Designing a helical minibinder against an anti-sigma factor antagonist

Target (from Amycolatopsis, possibly one domain of the protein): MTSGLTCTWSTPSADTARVEVVGDLEFATAGLLLRLVTDRLADHPGVREVHLDCGEIGFCDSSGLSELLKVHRAVVGTGRRLRLDNRKPALDRLLALTGTARYLTGETTDSRVVRDS
Starting binder, 65 residues: SSEEERVLVLFELLARRIIRAKRKGVPVKESEIENFFDLVAPFLERKDSLEILRSMIREFLREFQ

A model of the two together, with the target as the first chain:
């Protein structure tokens, strides 16, 4: 595990996985979350929902956004659902401003309530 | 508008990546920049927005070197 990002997998129920993500999503930590999620899903075929706990995510650059987009693609590509729990306002704002919030969270047309002009 | 704001935010994110990479001595490969453009392109409504973003990054790289 590199400094700057800790990802912890758990299975609170037979069909639900939780990944606590603590630290920065940036180039130095790129690939760590994606690798964990893909490896653990391969070992847990019964998991249908993956919850990323985003409450302790810090800095996020283009590598971080790319990581989230790739994780979403990987989870949904296996027929599963991804949830981004506990997003802080800074992450919510980033997702809204980049236009990726609907894609990453599965939320419909309510993006206007989280946008800031 | 929101499309122009989106382009600026995407530029800022990639610029942050480039600056931090140089600070850490690990230069950003051109392929990584192109992959970012590919990943975010579906979230841009207009084709000229992506070209504007490419142009801004190209100019940033020339100045930052």

The target is an anti-sigma factor antagonist. Its binding site combines the loop residues Asp24, Glu26, Phe59, Cys60, Asp61 and Gly99 with helical residues that include Phe27, Ser62, Leu65, Leu69, Lys70, Leu97, Thr98 and Tyr103. It is therefore greasy in the middle, with acidic residues toward one side and a lysine toward another. The starting binder covers it with two helices. In helix 1, Leu13 and Leu14 meet the region around Ser62, while Arg17 and Arg20 lie toward the acidic loops. In helix 2, Phe36, Leu39 and Phe43 run from Ser62 to Tyr103. Structures and changes in binding alike are computed predictions, not measurements. Each trial modifies the running best, the best design found up to that point.

1. Trial 1 makes two substitutions in helix 1, arginine 17 to methionine and alanine 21 to asparagine. Predicted affinity increases greatly, and both are carried forward. Arginine 17 touches the target's Phe27 and Asp61 and hydrogen-bonds to Ser63; methionine gives up that bond but keeps both contacts. Alanine 21 has no steady contact, whereas asparagine reaches Phe27, which the binder's Val28 now meets too. Fuller coverage of Phe27 may contribute, though the pair cannot be separated.

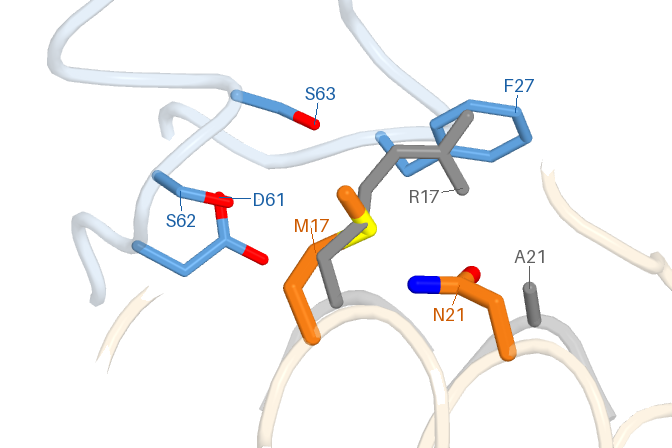
Arginine 17 to methionine and alanine 21 to asparagine, with the old side chains in gray, the new ones in orange and the target's Phe27, Asp61, Ser62 and Ser63 in blue. These views use one predicted model apiece and draw its polar contacts as dashes; the description keeps to bonds found in a majority of the models.

2. Trial 2 has a single substitution in helix 2, phenylalanine 43 to tyrosine. Predicted affinity decreases greatly, so phenylalanine stays in the running best. Both side chains rest against the target's Leu69, Thr100 and Tyr103, so the list of contacts does not explain the drop. The only chemical difference is a hydroxyl group, and one inference is that this mostly nonpolar spot accommodates it poorly.

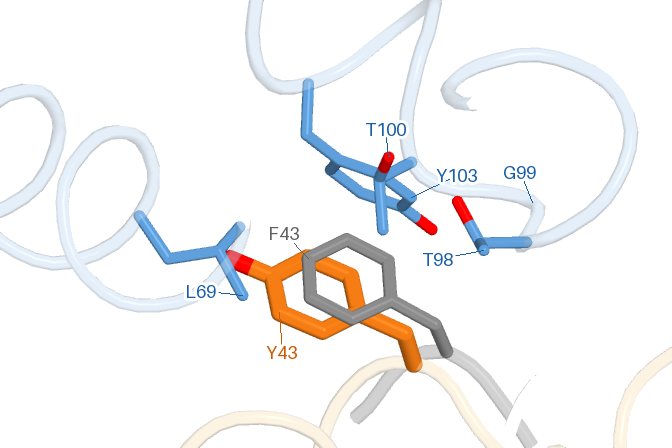
Phenylalanine 43 to tyrosine, beside the target's Leu69, Thr98, Gly99, Thr100 and Tyr103.

3. Trial 3 combines arginine 6 to histidine, methionine 17 to isoleucine and lysine 24 to serine in helix 1 with glutamate 32 to aspartate in helix 2. Predicted affinity decreases greatly, and none is kept. In the running best, Arg6 lies on the target's Thr98 and Gly99, Met17 on Phe27 and Asp61, and Glu32 on Phe27, while Lys24 forms a salt bridge with Glu26. The model gives no reliable placement for the variant, so its new contacts are unknown. Serine cannot replace lysine's charge opposite Glu26, which may be part of the loss, but the four changes are not separable.

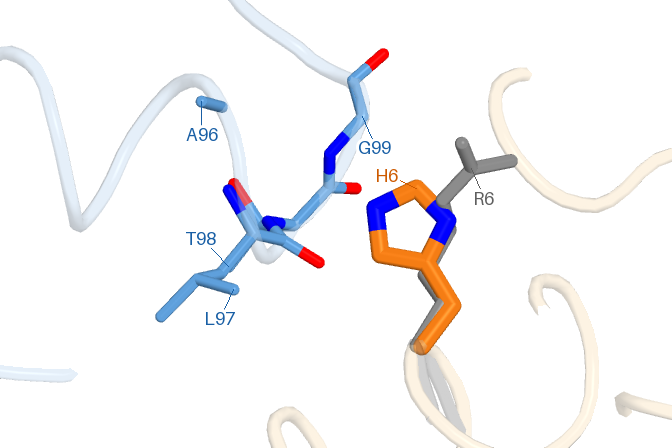
Arginine 6 to histidine, with the variant laid onto the earlier design's pose, near the target's Ala96, Leu97, Thr98 and Gly99.

4. Trial 4 returns to helix 1 with asparagine 21 to tyrosine. Predicted affinity increases, and tyrosine joins the running best. Residue 21 contacts the target's Phe27 before and after, but now through an aromatic ring, which plausibly suits an aromatic partner better. Other contacts shift as well. Leu13 gains a backbone-to-backbone hydrogen bond with Ser62, and Arg16 gains contact with Phe59 and a hydrogen bond to the backbone of Cys60. In exchange, Met17 and Val26 leave Phe27, and Lys24 loses its salt bridge with Glu26.

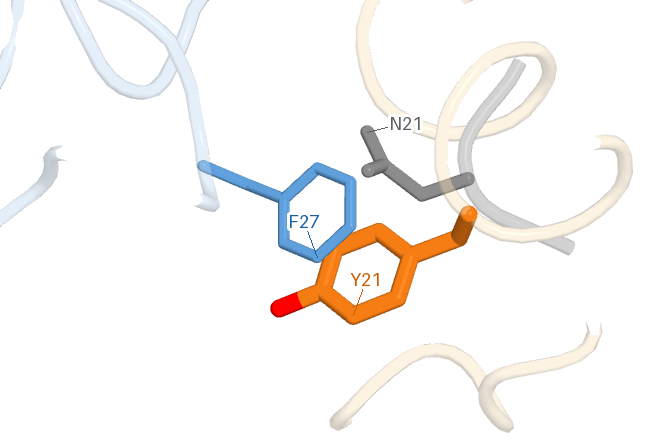
Asparagine 21 to tyrosine, beside the target's Phe27.

5. Trial 5 makes four substitutions: valine 9 to alanine, leucine 10 to phenylalanine and lysine 24 to arginine in helix 1, and asparagine 35 to glutamate in helix 2. Predicted affinity increases, and all four are carried forward. Alanine 9 keeps contact with the target's Leu97 and adds Thr98; phenylalanine 10 keeps Thr98 and adds Leu65. Arginine 24 stays on Phe27 and forms a salt bridge with Glu26, while glutamate 35 forms one with Lys70, which asparagine scarcely reached. Elsewhere, Ser1 now meets Leu97 and Arg20 pairs with Asp24. Better charge matching is a reasonable inference, but no single change can claim the gain.

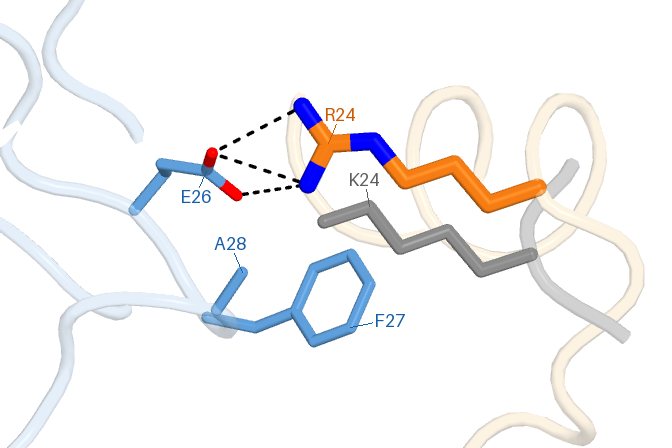
Lysine 24 to arginine, near the target's Glu26, Phe27 and Ala28.

6. Trial 6 pairs two helix 1 substitutions, arginine 6 to glutamine and leucine 14 to histidine. Predicted affinity decreases greatly, and the running best is unchanged. Glutamine 6 hydrogen-bonds to the backbone of the target's Thr98 but loses Gly99. Histidine 14 stays on Ser62, as leucine did, and adds a hydrogen bond to it. Leu39 gains Leu69, while Ser1 loses its packing on Leu97 and Phe36 its contact with Leu65. The new hydrogen bonds evidently do not compensate in the prediction, perhaps because a polar ring is a poor substitute for leucine.

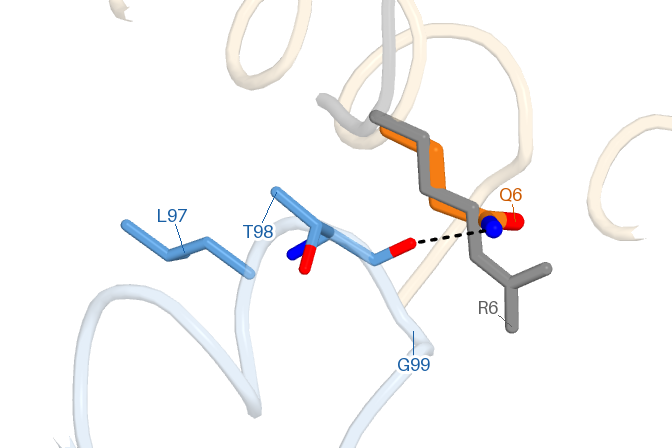
Arginine 6 to glutamine, near the target's Leu97, Thr98 and Gly99.

7. Trial 7 tests position 14 alone, leucine to phenylalanine. Predicted affinity decreases greatly, and leucine remains. Leucine 14 sits squarely against the target's Ser62, but phenylalanine has only marginal contact there. Phe10 gains Thr100 and Leu39 gains Leu69, while Phe36 loses Leu65. Since phenylalanine is also nonpolar, its larger size is the likelier problem.

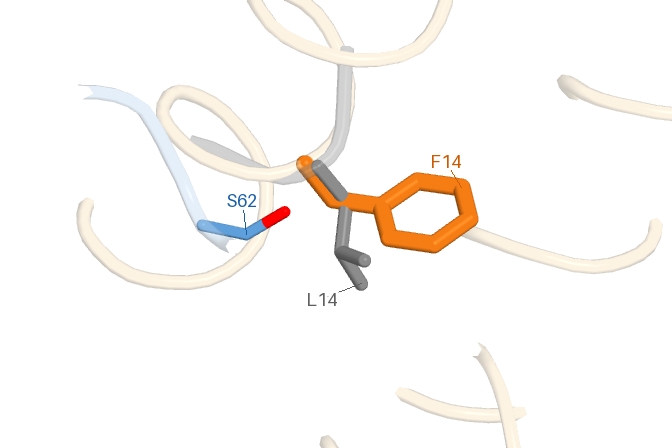
Leucine 14 to phenylalanine, beside the target's Ser62.

8. Trial 8 changes phenylalanine 10 to leucine and leucine 14 to arginine, both in helix 1. Predicted affinity decreases greatly, and neither is kept. Leucine 10 retains the target's Thr98 but loses Leu65. Arginine 14 still lies on Ser62 and hydrogen-bonds to it. Arg20 gains a salt bridge with Asp61, Val26 reaches Phe27 and Leu39 reaches Leu69, but Ser1 loses its contacts with Leu97, and Ala9 leaves Thr98. A long, charged side chain at position 14 may cost more than its hydrogen bond returns, although the change at position 10 clouds the comparison.

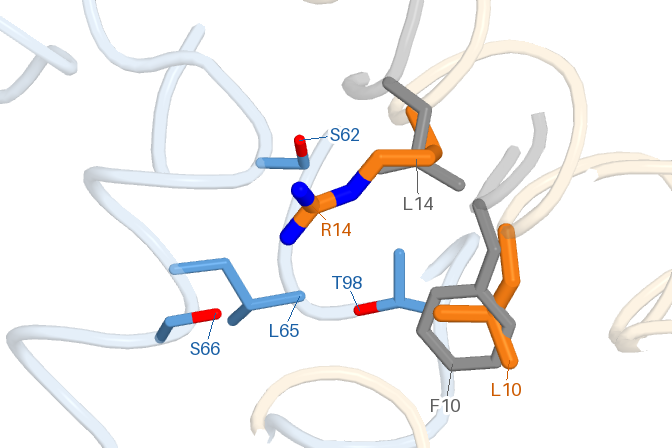
Phenylalanine 10 to leucine and leucine 14 to arginine, near the target's Ser62, Leu65, Ser66 and Thr98.

9. Trial 9 alters both helices: arginine 6 to tyrosine, arginine 24 to glutamine, glutamate 35 to glycine and phenylalanine 36 to tryptophan. Predicted affinity decreases greatly, and all four are dropped. In the running best, Arg6 covers the target's Thr98 and Gly99, Arg24 pairs with Glu26, Glu35 pairs with Lys70, and Phe36 touches Ser62 and Leu65. The variant's pose is too uncertain to read. Two of the changes remove a charge that forms a salt bridge, a plausible but unproven cause.

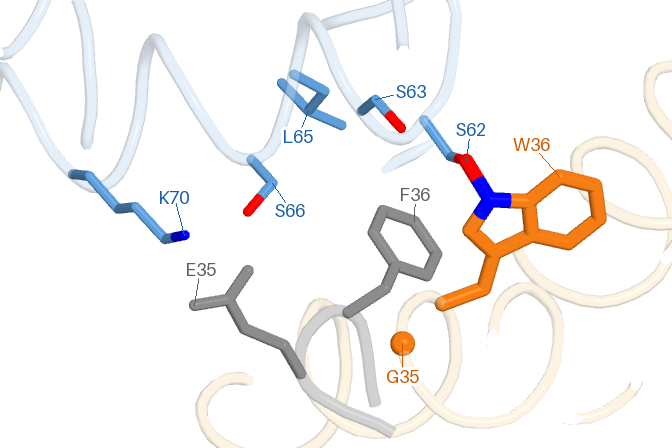
Glutamate 35 to glycine and phenylalanine 36 to tryptophan, near the target's Ser62, Ser63, Leu65, Ser66 and Lys70.

10. Trial 10 combines leucine 14 to asparagine and tyrosine 21 to phenylalanine in helix 1 with leucine 39 to glycine and phenylalanine 43 to aspartate in helix 2. Predicted affinity decreases greatly, and the running best stands. There, Leu14 meets the target's Ser62, Tyr21 meets Phe27, Leu39 covers Ser66 and Lys70, and Phe43 covers Leu69, Thr100 and Tyr103. No dependable pose emerges for the variant. Swapping large nonpolar groups for glycine and a charged aspartate probably hurts, but the share of each change is unknown.

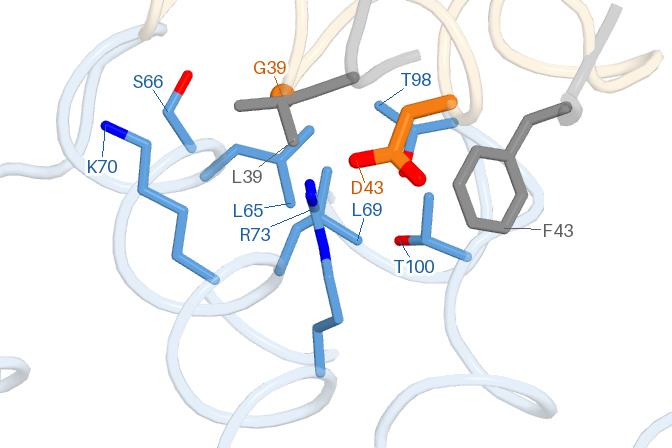
Leucine 39 to glycine and phenylalanine 43 to aspartate, with the variant laid onto the earlier design's pose, near the target's Leu65, Ser66, Leu69, Lys70, Arg73, Thr98 and Thr100.

11. Trial 11 makes arginine 6 to lysine, methionine 17 to asparagine, phenylalanine 36 to lysine and phenylalanine 43 to leucine. Predicted affinity decreases greatly, and none is adopted. The side chains replaced contact the target's Thr98 and Gly99 (Arg6), Asp61 (Met17), Ser62 and Leu65 (Phe36), and Leu69, Thr100 and Tyr103 (Phe43). Again the model is unsure where the variant sits. Lysine 36 puts a charge where an aromatic ring met Leu65, which may matter, but the trial isolates nothing.

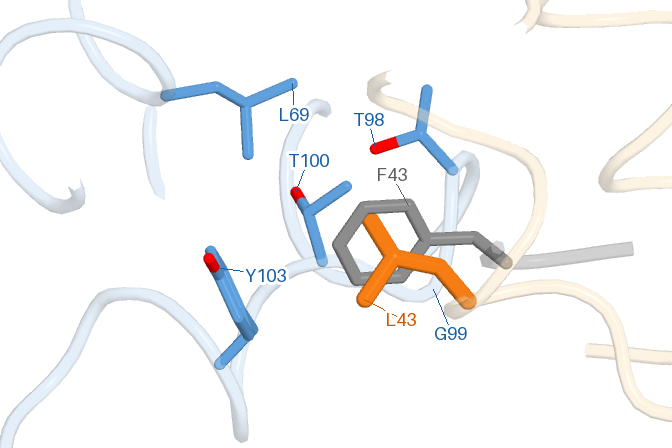
Phenylalanine 43 to leucine, near the target's Leu69, Thr98, Gly99, Thr100 and Tyr103.

12. Trial 12 brings together glutamate 5 to aspartate, tyrosine 21 to valine, glutamate 35 to methionine and phenylalanine 43 to leucine. Predicted affinity decreases greatly, and the running best is retained. Position 5 is only marginally near the target's Leu97 either way, and valine 21 still touches Phe27. Methionine 35 stays on Lys70 without the salt bridge, leucine 43 keeps Leu69 and Tyr103 but loses Thr100, and Ser1 no longer packs against Leu97. The lost charge pair and smaller side chain at 43 are both candidate causes.

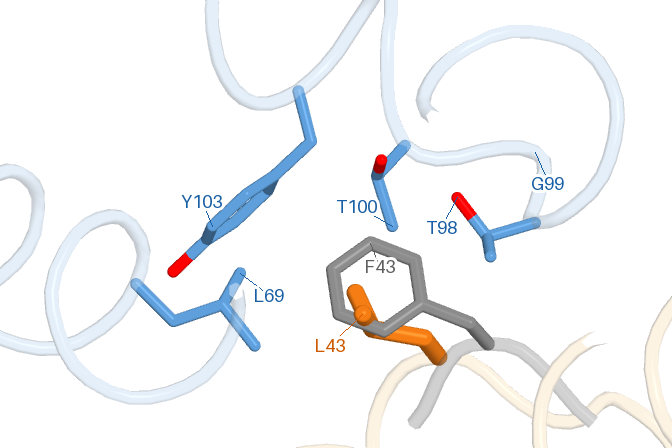
Phenylalanine 43 to leucine, in a second combination of substitutions, near the target's Leu69, Thr98, Gly99, Thr100 and Tyr103.

13. Trial 13 changes phenylalanine 10 to tyrosine in helix 1 and valine 40 to isoleucine in helix 2. Predicted affinity is essentially unchanged, so the running best keeps its original residues. Tyrosine 10 stays on the target's Thr98 and hydrogen-bonds to its backbone, but loses Leu65. Isoleucine 40, like valine, only grazes Leu65 and Leu69, and Ser1 loses its packing on Leu97. Gains and losses may simply offset one another.

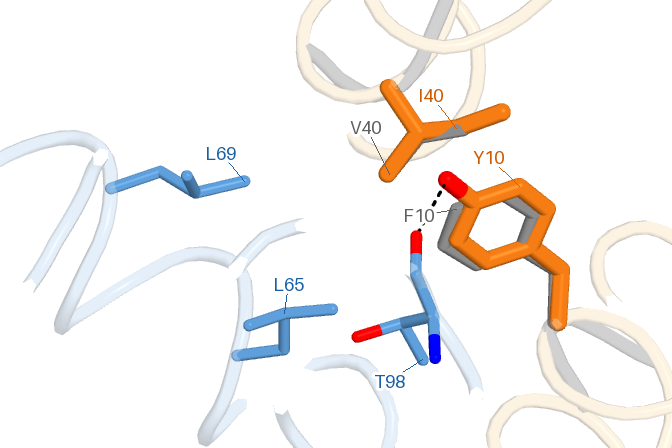
Phenylalanine 10 to tyrosine and valine 40 to isoleucine, near the target's Leu65, Leu69 and Thr98.

14. Trial 14 isolates position 6, arginine to aspartate. Predicted affinity decreases greatly, and arginine stays. Arginine lies on the target's Thr98 and Gly99; aspartate has only a faint contact with Leu97, and the whole binder shifts. Phe10 then meets Leu97 and Tyr21 hydrogen-bonds to Asp61, but Ser1 loses Leu97 and Ala9 loses Thr98. Aspartate is shorter and reverses the charge, and either difference could be responsible.

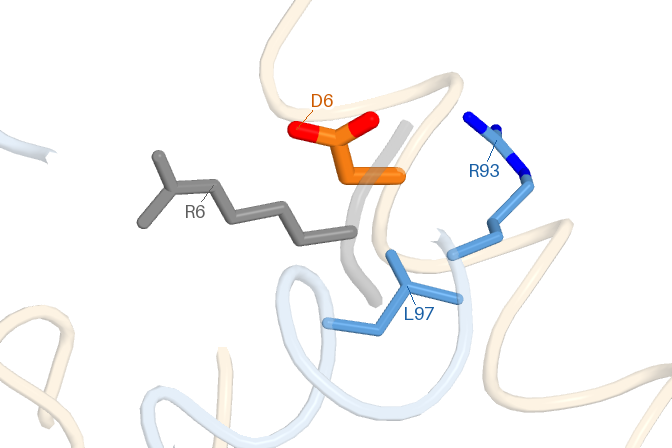
Arginine 6 to aspartate, with the old binder laid onto the new pose, near the target's Arg93 and Leu97.

15. Trial 15 changes phenylalanine 10 to tryptophan and phenylalanine 36 to isoleucine. Predicted affinity decreases greatly, and neither is carried forward. Tryptophan 10 keeps the target's Leu65 and Thr98 and adds a hydrogen bond to the backbone of Thr98. Isoleucine 36 keeps Ser62 but loses Leu65, and Glu35 no longer packs on Lys70. Losing the aromatic ring at 36 may matter, but tryptophan's bulk at 10 cannot be excluded.

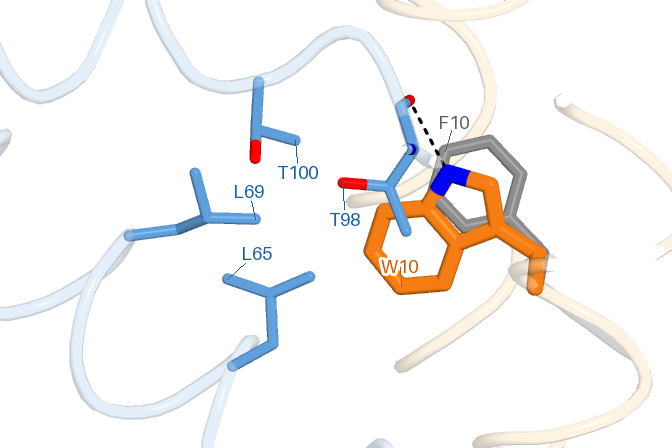
Phenylalanine 10 to tryptophan, near the target's Leu65, Leu69, Thr98 and Thr100.

16. Trial 16 tries phenylalanine 43 to tyrosine once more, now in the later background. Predicted affinity decreases, less severely than in trial 2, and phenylalanine is kept. Tyrosine again touches the target's Leu69, Thr100 and Tyr103, while Glu35 and Leu39 lose their packing on Lys70. The added hydroxyl again looks unwelcome, though the contacts at position 43 itself do not show why.

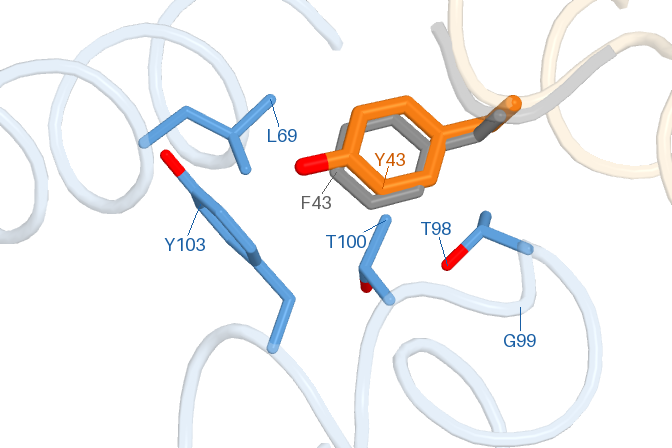
Phenylalanine 43 to tyrosine in the later background, near the target's Leu69, Thr98, Gly99, Thr100 and Tyr103.

The best design overall is the one produced by trial 5, with a predicted affinity far above that of the starting binder: SSEEERVLAFFELLARMIIRYKRRGVPVKESEIEEFFDLVAPFLERKDSLEILRSMIREFLREFQ

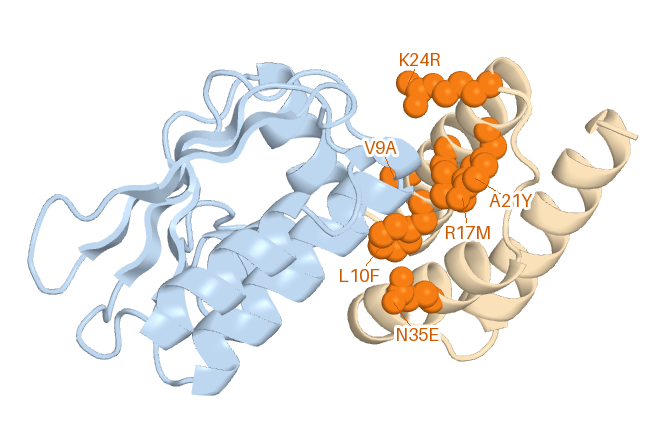
The whole final complex, with the target in pale blue, the binder in pale orange and the side chains that differ from the start as orange spheres.

Taken together, the predictions favor a binder that matches this site's greasy center and charged edges. Position 43 should be phenylalanine, since tyrosine lowers predicted affinity both times it is tested alone, and leucine and aspartate appear only in losing combinations. Position 14 favors leucine: phenylalanine alone fails, and histidine, arginine and asparagine fail in company. Position 6 favors arginine over aspartate; its other replacements were never tested alone. Position 21 favors tyrosine over asparagine against the target's Phe27. At position 10, phenylalanine serves well and tyrosine seems tolerable, while leucine and tryptophan remain in doubt. Phenylalanine at 36 and leucine at 39 are the safer choices, though no trial isolates them. At the edges, arginines at 20 and 24 facing Asp24 and Glu26, and glutamate at 35 facing Lys70, fit the target's charges, again without isolated proof. What to avoid is trading a well-packed nonpolar side chain for a polar one merely to gain a hydrogen bond, or assuming that unchanged contacts mean unchanged predicted affinity.